Mutating an antibody Fv against a Klebsiella membrane carboxypeptidase

The target is the membrane carboxypeptidase (penicillin-binding protein) of Klebsiella pneumoniae, possibly a single domain of it: MVSHHYGTQTVNRGAVLPGMLVKHRESTWTASANKRGRLYLHRGIERTYTTDLLVEVFLNGRGDALNVRKS

The starting Fv, numbered sequentially along each chain, is: VH: EVQLVESGGGLVQPGGSLRLSCAASGFSLSDYSIHWVRQAPGKGLEWVASIEPDIGLTSYADSVKGRFTISADTSKNTAYLQMNSLRAEDTAVYYCARVNLYPYSPGIFIQYIVYWGQGTLVTVSS VL: DIQMTQSPSSLSASVGDRVTITCRASQSIGNYLAWYQQKPGKAPKLLIYSASNLQSGVPSRFSGSRSGTDFTLTISSLQPEDFATYYCQQLSSYSDEQTFGQGTKVEIK

The two are predicted to dock like this:
Amino acid sequence: MVSHHYGTQTVNRGAVLPGMLVKHRESTWTASANKRGRLYLHRGIERTYTTDLLVEVFLNGRGDALNVRKS
Amino acid sequence: EVQLVESGGGLVQPGGSLRLSCAASGFSLSDYSIHWVRQAPGKGLEWVASIEPDIGLTSYADSVKGRFTISADTSKNTAYLQMNSLRAEDTAVYYCARVNLYPYSPGIFIQYIVYWGQGTLVTVSS
Amino acid sequence: DIQMTQSPSSLSASVGDRVTITCRASQSIGNYLAWYQQKPGKAPKLLIYSASNLQSGVPSRFSGSRSGTDFTLTISSLQPEDFATYYCQQLSSYSDEQTFGQGTKVEIK
């Protein structure tokens, strides 16, 4: 059976690295930068940010934070 | 003043390689998405690739995927397009371009291409 | 993939004419569409963003509209500097690809 069971993990905003996938307002966003208390997020041509102290990040099939930037 | 200057175009044989450069001035490359758009002689615009330099996130048109690589060197404020396995249909003027951010809805901004370089011609011919 | 079908491919018009150019998306793209003008030997110039918003510095005779997946660029009274080729571009948040229409050449009659 499937090795692709994914979930989310709640982490402090400060632990989010560029390239992580973040669940924000019921949508998936990619983290771009984390500065001055703001976590900047993008999705295609869309840009936003969050100041929430706790954020949800998506996990890969090994249960680690998924990061589209890391090879 | 925002400027983008392409270079590295020229004549190359099919199967060859060429690297295009896009020198940026008047802004930091790390702050904006950079796009490559090409135009074959007498034809329309074709999107090729994009990069978000702050996280290195890249996207490619299906027609170039696996053959072309977009990259950026923020210390030189320069973006690149490495073109391998070139084909006659890759013959075009290649533009590099930068976006601006525009409000779309509360808290959400959209990127649209605004600044374009002058283009550099790539000719793939025997 | 989202296909953009632009029509007409070319048109001839006189100064003062009302000109209408259409792009149709193969699926819903919301308002994620831009219009560009390109003159021979020059890079494109953004006219309209998000389907209907006029870019700074663009004359008010240019306007954009949307009906479903059909998008329209209108020039209310064509001027000599408006003879050019016009392109739409889709920028859907559901796809990494950004697709241009094939272009509409506006020529002097």

Every structure and effect here comes from comparing computer predictions, and none is measured.

Problem: Is predicted binding preserved in the light Tyr32Phe variant?

Solution: Yes, essentially preserved. This CDR-L1 tyrosine hydrogen-bonds to target Glu46, whereas phenylalanine, lacking the hydroxyl, leans on target Ile45. One contact may offset the other. The parent sequence keeps tyrosine.

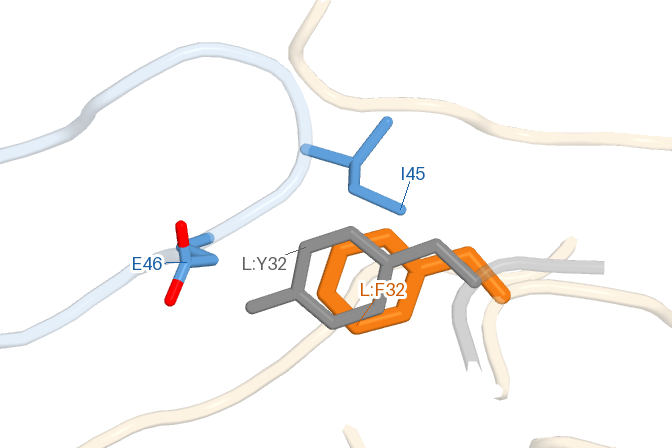
Light Tyr32Phe beside target Ile45 and Glu46, with the old side chain gray, the new one orange and target residues blue. Here and below, any dashes link polar atoms that lie close in one sampled model; only those that persist from model to model count as bonds in the text.

Problem: If heavy Gln111Glu were made, would predicted binding suffer?

Solution: Yes, it would. This CDR-H3 glutamine pairs backbones with target Ile45 and hydrogen-bonds to target Arg47. An acid might seem to suit arginine, but the variant has no reliable modelled pose, so the cause is unclear. Glutamine stays.

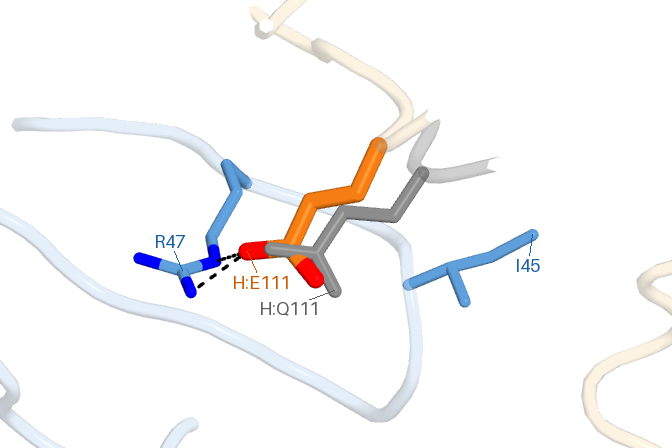
Heavy Gln111Glu with target Ile45 and Arg47.

Problem: Does heavy Ile55Val with light Leu91Gly show enhanced predicted affinity over the parent sequence?

Solution: No, comparable. In CDR-H2, valine loses a backbone hydrogen bond to target Arg69 but touches target Ala33 and Tyr40 as well as Ser32. In CDR-L3, glycine only grazes target Ile45, which heavy Tyr112 and light Tyr32 now contact, perhaps compensating. Neither mutation is kept.

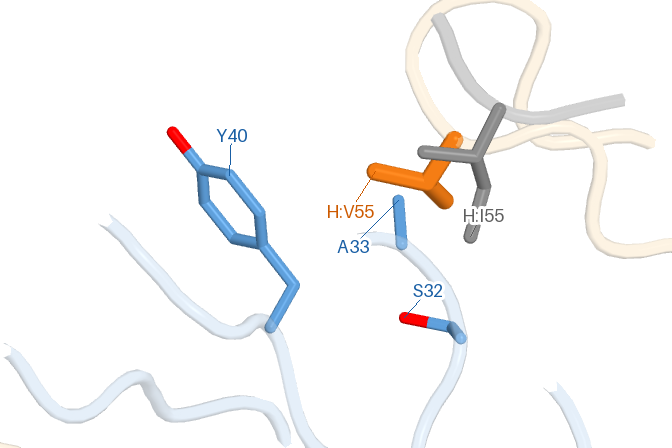
Heavy Ile55Val near target Ser32, Ala33 and Tyr40, with the old binder overlaid on the new pose.

Problem: Could you tell me whether heavy Ile108Trp with light Tyr32Lys improves predicted affinity?

Solution: No, it drops. Heavy Ile108 lies against target Trp29 and Glu46, and light Tyr32 bonds to that same glutamate. The variant cannot be placed with confidence, so we cannot separate tryptophan's bulk from lysine's charge. Both are discarded.

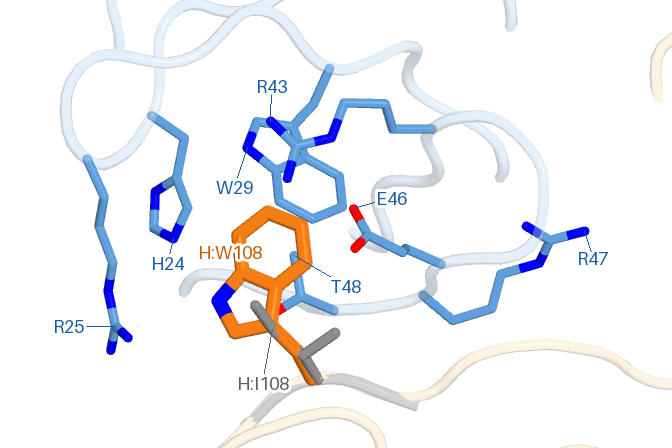
Heavy Ile108Trp overlaid on the earlier pose, near target Trp29, Glu46, Arg47 and Thr48.

Problem: Is predicted binding preserved with heavy Tyr104Leu?

Solution: Preserved and improved. This CDR-H3 tyrosine has no consistent target contact, while leucine rests against target Glu46, and light Ser93 now meets target Arg43. The smaller nonpolar side chain may let the loop settle closer. This variant becomes the parent sequence.

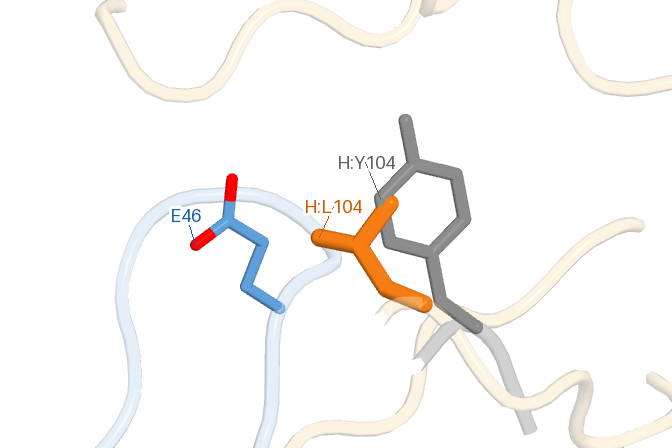
Heavy Tyr104Leu with target Glu46.

Problem: If heavy Ile108Thr and Phe109Trp were made, would predicted binding suffer?

Solution: No, it would actually improve. Threonine exchanges isoleucine's contact with target Trp29 for packing and a hydrogen bond at target Thr48. Tryptophan keeps phenylalanine's backbone pairing with target Arg47, and its larger ring spreads over Arg47, Thr48 and Tyr49. Either could explain the gain, and both carry forward.

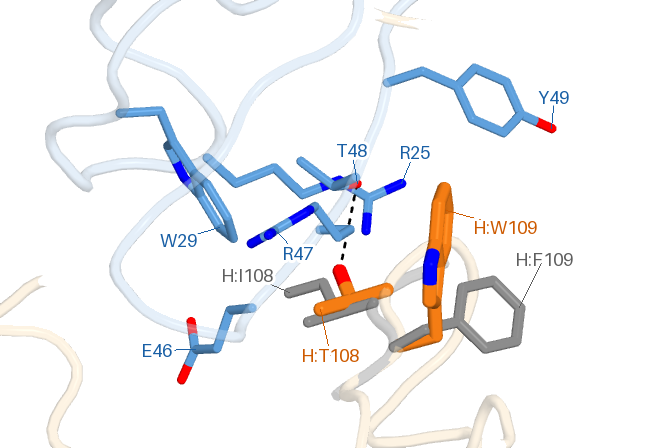
Heavy Ile108Thr and Phe109Trp with target Trp29, Arg47, Thr48 and Tyr49.

Problem: Does heavy Ile55Thr with Leu57Asn enhance predicted affinity?

Solution: No, it is greatly diminished. Isoleucine covers target Ser32, Ala33 and Tyr40, while threonine reaches only Ala33. Asparagine leaves leucine's partner, target His42, to touch Ser32 and hydrogen-bond to target Arg69. This patch seems to prefer nonpolar CDR-H2 side chains, though the two effects are inseparable. The parent sequence stands.

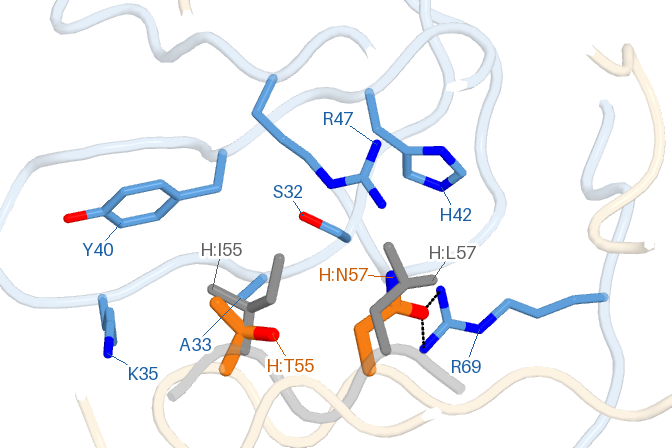
Heavy Ile55Thr and Leu57Asn with target Ser32, Ala33, Tyr40, His42 and Arg69.

Problem: Can you say whether heavy Gly107Asn improves predicted affinity?

Solution: Yes, it improves. Glycine offers only a backbone hydrogen bond to target Thr48. Asparagine retains it and adds backbone pairing, a further hydrogen bond and packing with target Tyr49, apparently extending CDR-H3's hold along that strand. It joins the parent sequence.

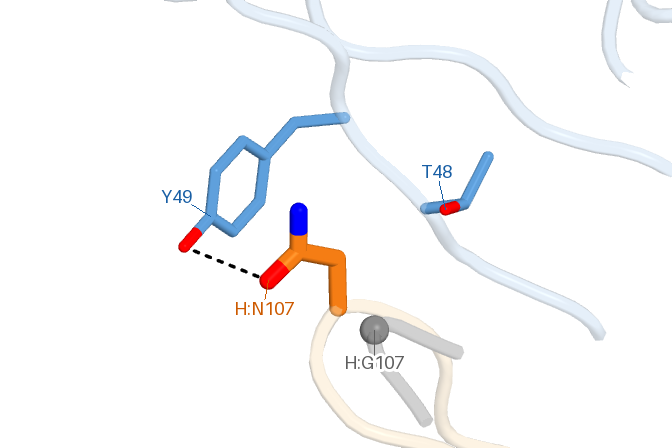
Heavy Gly107Asn with target Thr48 and Tyr49.

Problem: Is predicted binding preserved with heavy Glu52Asp and Gln111Glu together?

Solution: Yes, essentially. Shortening CDR-H2's Glu52 costs its salt bridge to target Arg47, but heavy Glu111 forms one where glutamine merely touched. Since Gln111Glu alone hurt in an earlier background, this arginine may reward only one acidic partner. Neither mutation is adopted.

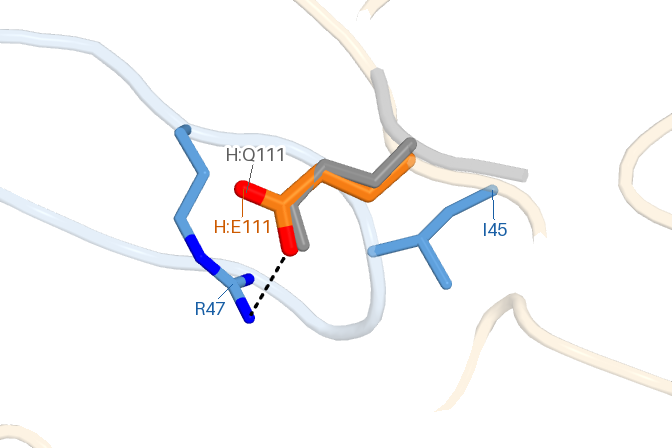
Heavy Gln111Glu with target Ile45 and Arg47.

Problem: If light Ser93Ile were made, would predicted binding suffer?

Solution: No, it would hold steady. This CDR-L3 serine touches target Arg43 and pairs backbones with target Gly44. Isoleucine loses the pairing but lies against both Arg43 and target Glu46, seemingly an even trade. The parent sequence is unchanged.

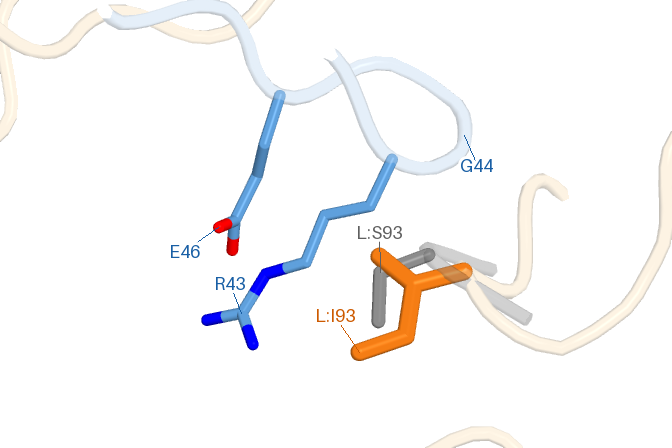
Light Ser93Ile with target Arg43, Gly44 and Glu46.

Problem: Does heavy Asn107Gly with light Leu91Arg enhance predicted affinity?

Solution: No, it falls sharply. Glycine surrenders all of asparagine's contacts with target Tyr49, undoing an earlier gain. Arginine still touches target Ile45, as leucine does, but a charge beside that nonpolar residue may add to the loss. Both are rejected.

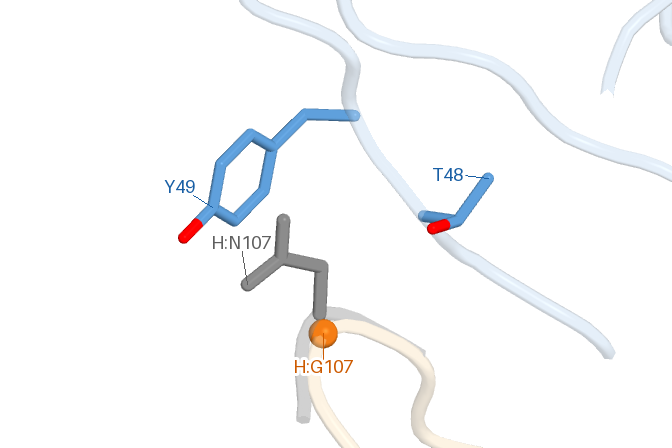
Heavy Asn107Gly with target Thr48 and Tyr49.

Problem: Would you tell me whether heavy Ile55Val alone improves predicted affinity?

Solution: No, it is steady. Valine covers target Ser32, Ala33 and Tyr40 just as isoleucine does, suggesting that either branched nonpolar side chain suffices. Isoleucine stays.

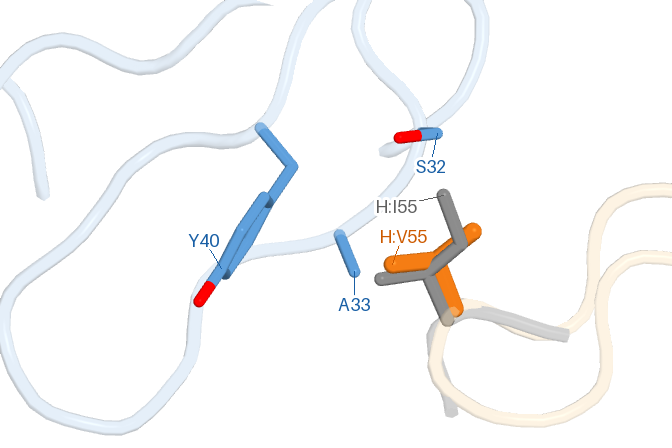
Heavy Ile55Val with target Ser32, Ala33 and Tyr40.

Problem: Is predicted binding preserved with heavy Ile110Ser and light Ser93Ile?

Solution: Preserved and improved. Heavy Ser110 keeps isoleucine's contact with target Ile45 but releases target Glu46, which heavy Leu104 now touches. Light Ile93 lies against target Arg43 and Gly44, without serine's backbone pairing. Because Ser93Ile alone changed little, the gain probably needs the smaller residue at heavy 110, perhaps to relieve crowding. Both enter the parent sequence.

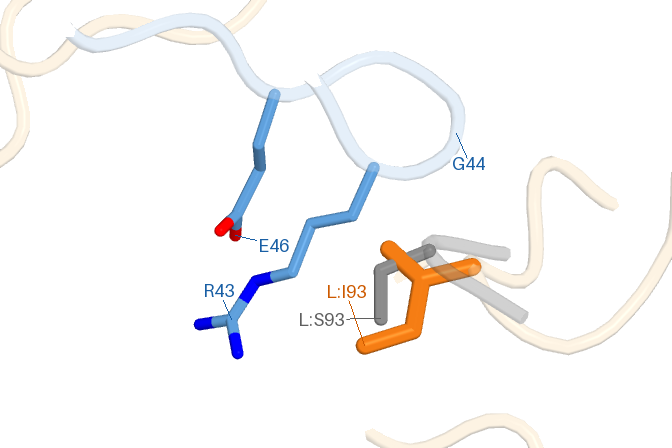
Light Ser93Ile with target Arg43, Gly44 and Glu46.

Problem: If heavy Leu57Lys were made, would predicted binding suffer?

Solution: Yes, severely. Lysine still touches target His42, but heavy Asp54 loses its backbone bond to target Lys35 and its salt bridge to target Arg36, and heavy Glu52 loses packing against target Arg47. A positive charge plausibly unsettles CDR-H2 on this basic surface. Leucine stays.

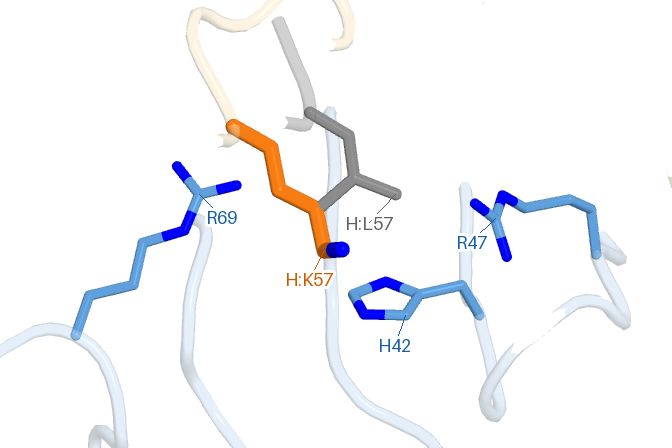
Heavy Leu57Lys with target His42, Arg47 and Arg69.

Problem: Does heavy Gln111Glu with light Tyr32Arg enhance predicted affinity?

Solution: No, it is diminished. Glutamate adds a salt bridge to target Arg47, though heavy Glu52 loses packing there. Arginine bridges to target Glu46, but forfeits tyrosine's packing against Ile45 and Glu46 and approaches the like-charged target Arg43. Either mutation could be responsible, and neither is kept.

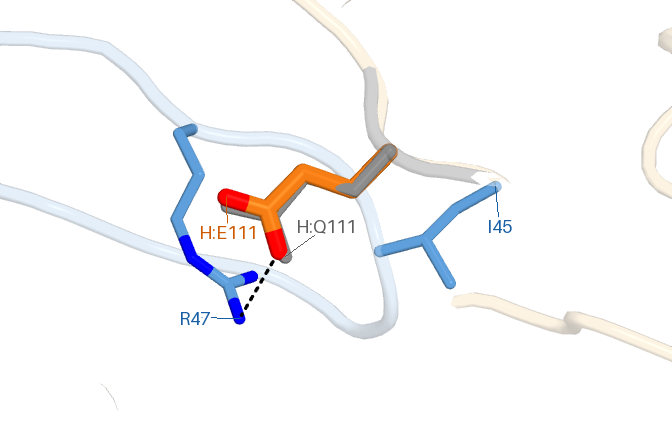
Heavy Gln111Glu with target Ile45 and Arg47.

Problem: Could you say whether light Ile93Tyr improves predicted affinity?

Solution: No, it is steady. Tyrosine keeps isoleucine's contact with target Arg43 and loses the one with target Gly44. The position appears tolerant of size, and isoleucine remains.

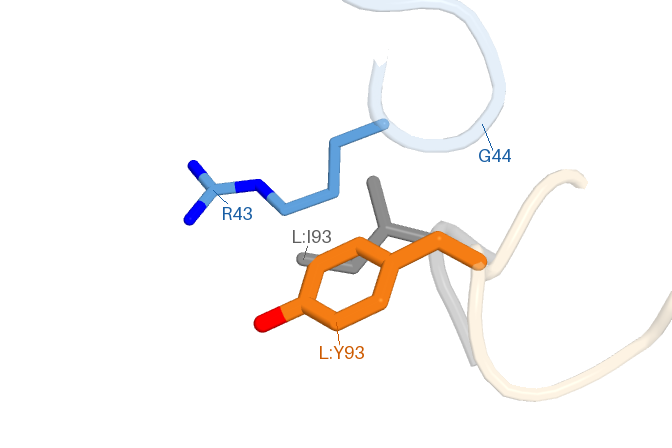
Light Ile93Tyr with target Arg43 and Gly44.

Problem: Is predicted binding preserved with heavy Leu57Glu?

Solution: No, it is reduced. Glutamate still touches target His42 and gains a salt bridge to target Arg69, but heavy Ile55 loses contact with target Ser32. With either charge faring worse here, leucine's nonpolar fit seems to be what matters, and it stays.

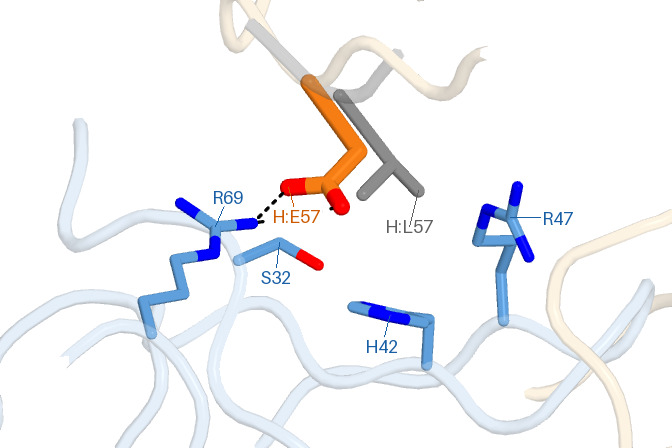
Heavy Leu57Glu with target Ser32, His42, Arg47 and Arg69.

The best design comes from the thirteenth trial and carries heavy Tyr104Leu, Gly107Asn, Ile108Thr, Phe109Trp and Ile110Ser with light Ser93Ile. It is predicted to bind far better than the start, through a confidently modelled interface: VH: EVQLVESGGGLVQPGGSLRLSCAASGFSLSDYSIHWVRQAPGKGLEWVASIEPDIGLTSYADSVKGRFTISADTSKNTAYLQMNSLRAEDTAVYYCARVNLYPLSPNTWSQYIVYWGQGTLVTVSS VL: DIQMTQSPSSLSASVGDRVTITCRASQSIGNYLAWYQQKPGKAPKLLIYSASNLQSGVPSRFSGSRSGTDFTLTISSLQPEDFATYYCQQLSIYSDEQTFGQGTKVEIK

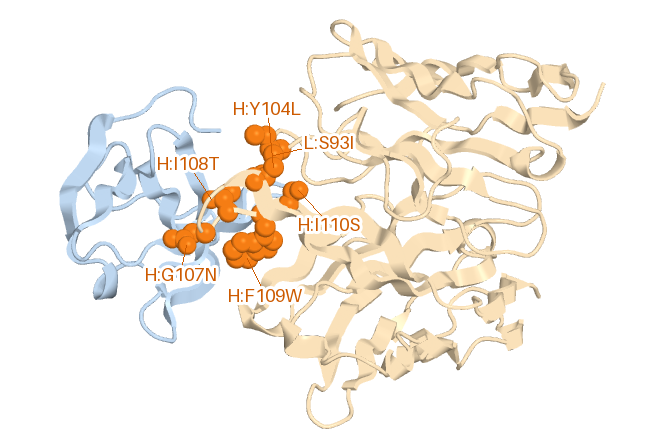
The final complex, target pale blue and binder pale orange, with side chains that differ from the start as orange spheres.

What does this target want? The predictions favor a CDR-H3 that follows target residues Ile45 to Tyr49, anchored by backbone hydrogen bonds from heavy 107, 109 and 111. They favor leucine at heavy 104, asparagine at 107, threonine and tryptophan together at 108 and 109, a small residue at 110 and glutamine at 111. In CDR-H2, they favor acids at heavy 52 and 54 facing target Arg47, Lys35 and Arg36, isoleucine or valine at 55, and leucine at 57 against target His42. An aromatic ring suits light 32 beside target Ile45 and Glu46, while light 93 is permissive.

The predictions disfavor charge at heavy 57, polar residues at heavy 55 and 57 together, glycine at heavy 107, and glutamate at heavy 111 while Glu52 remains. Basic residues at light 32 or 91 are suspect, though tried only alongside other mutations. Above all, they give no reason to trade nonpolar packing for a new salt bridge.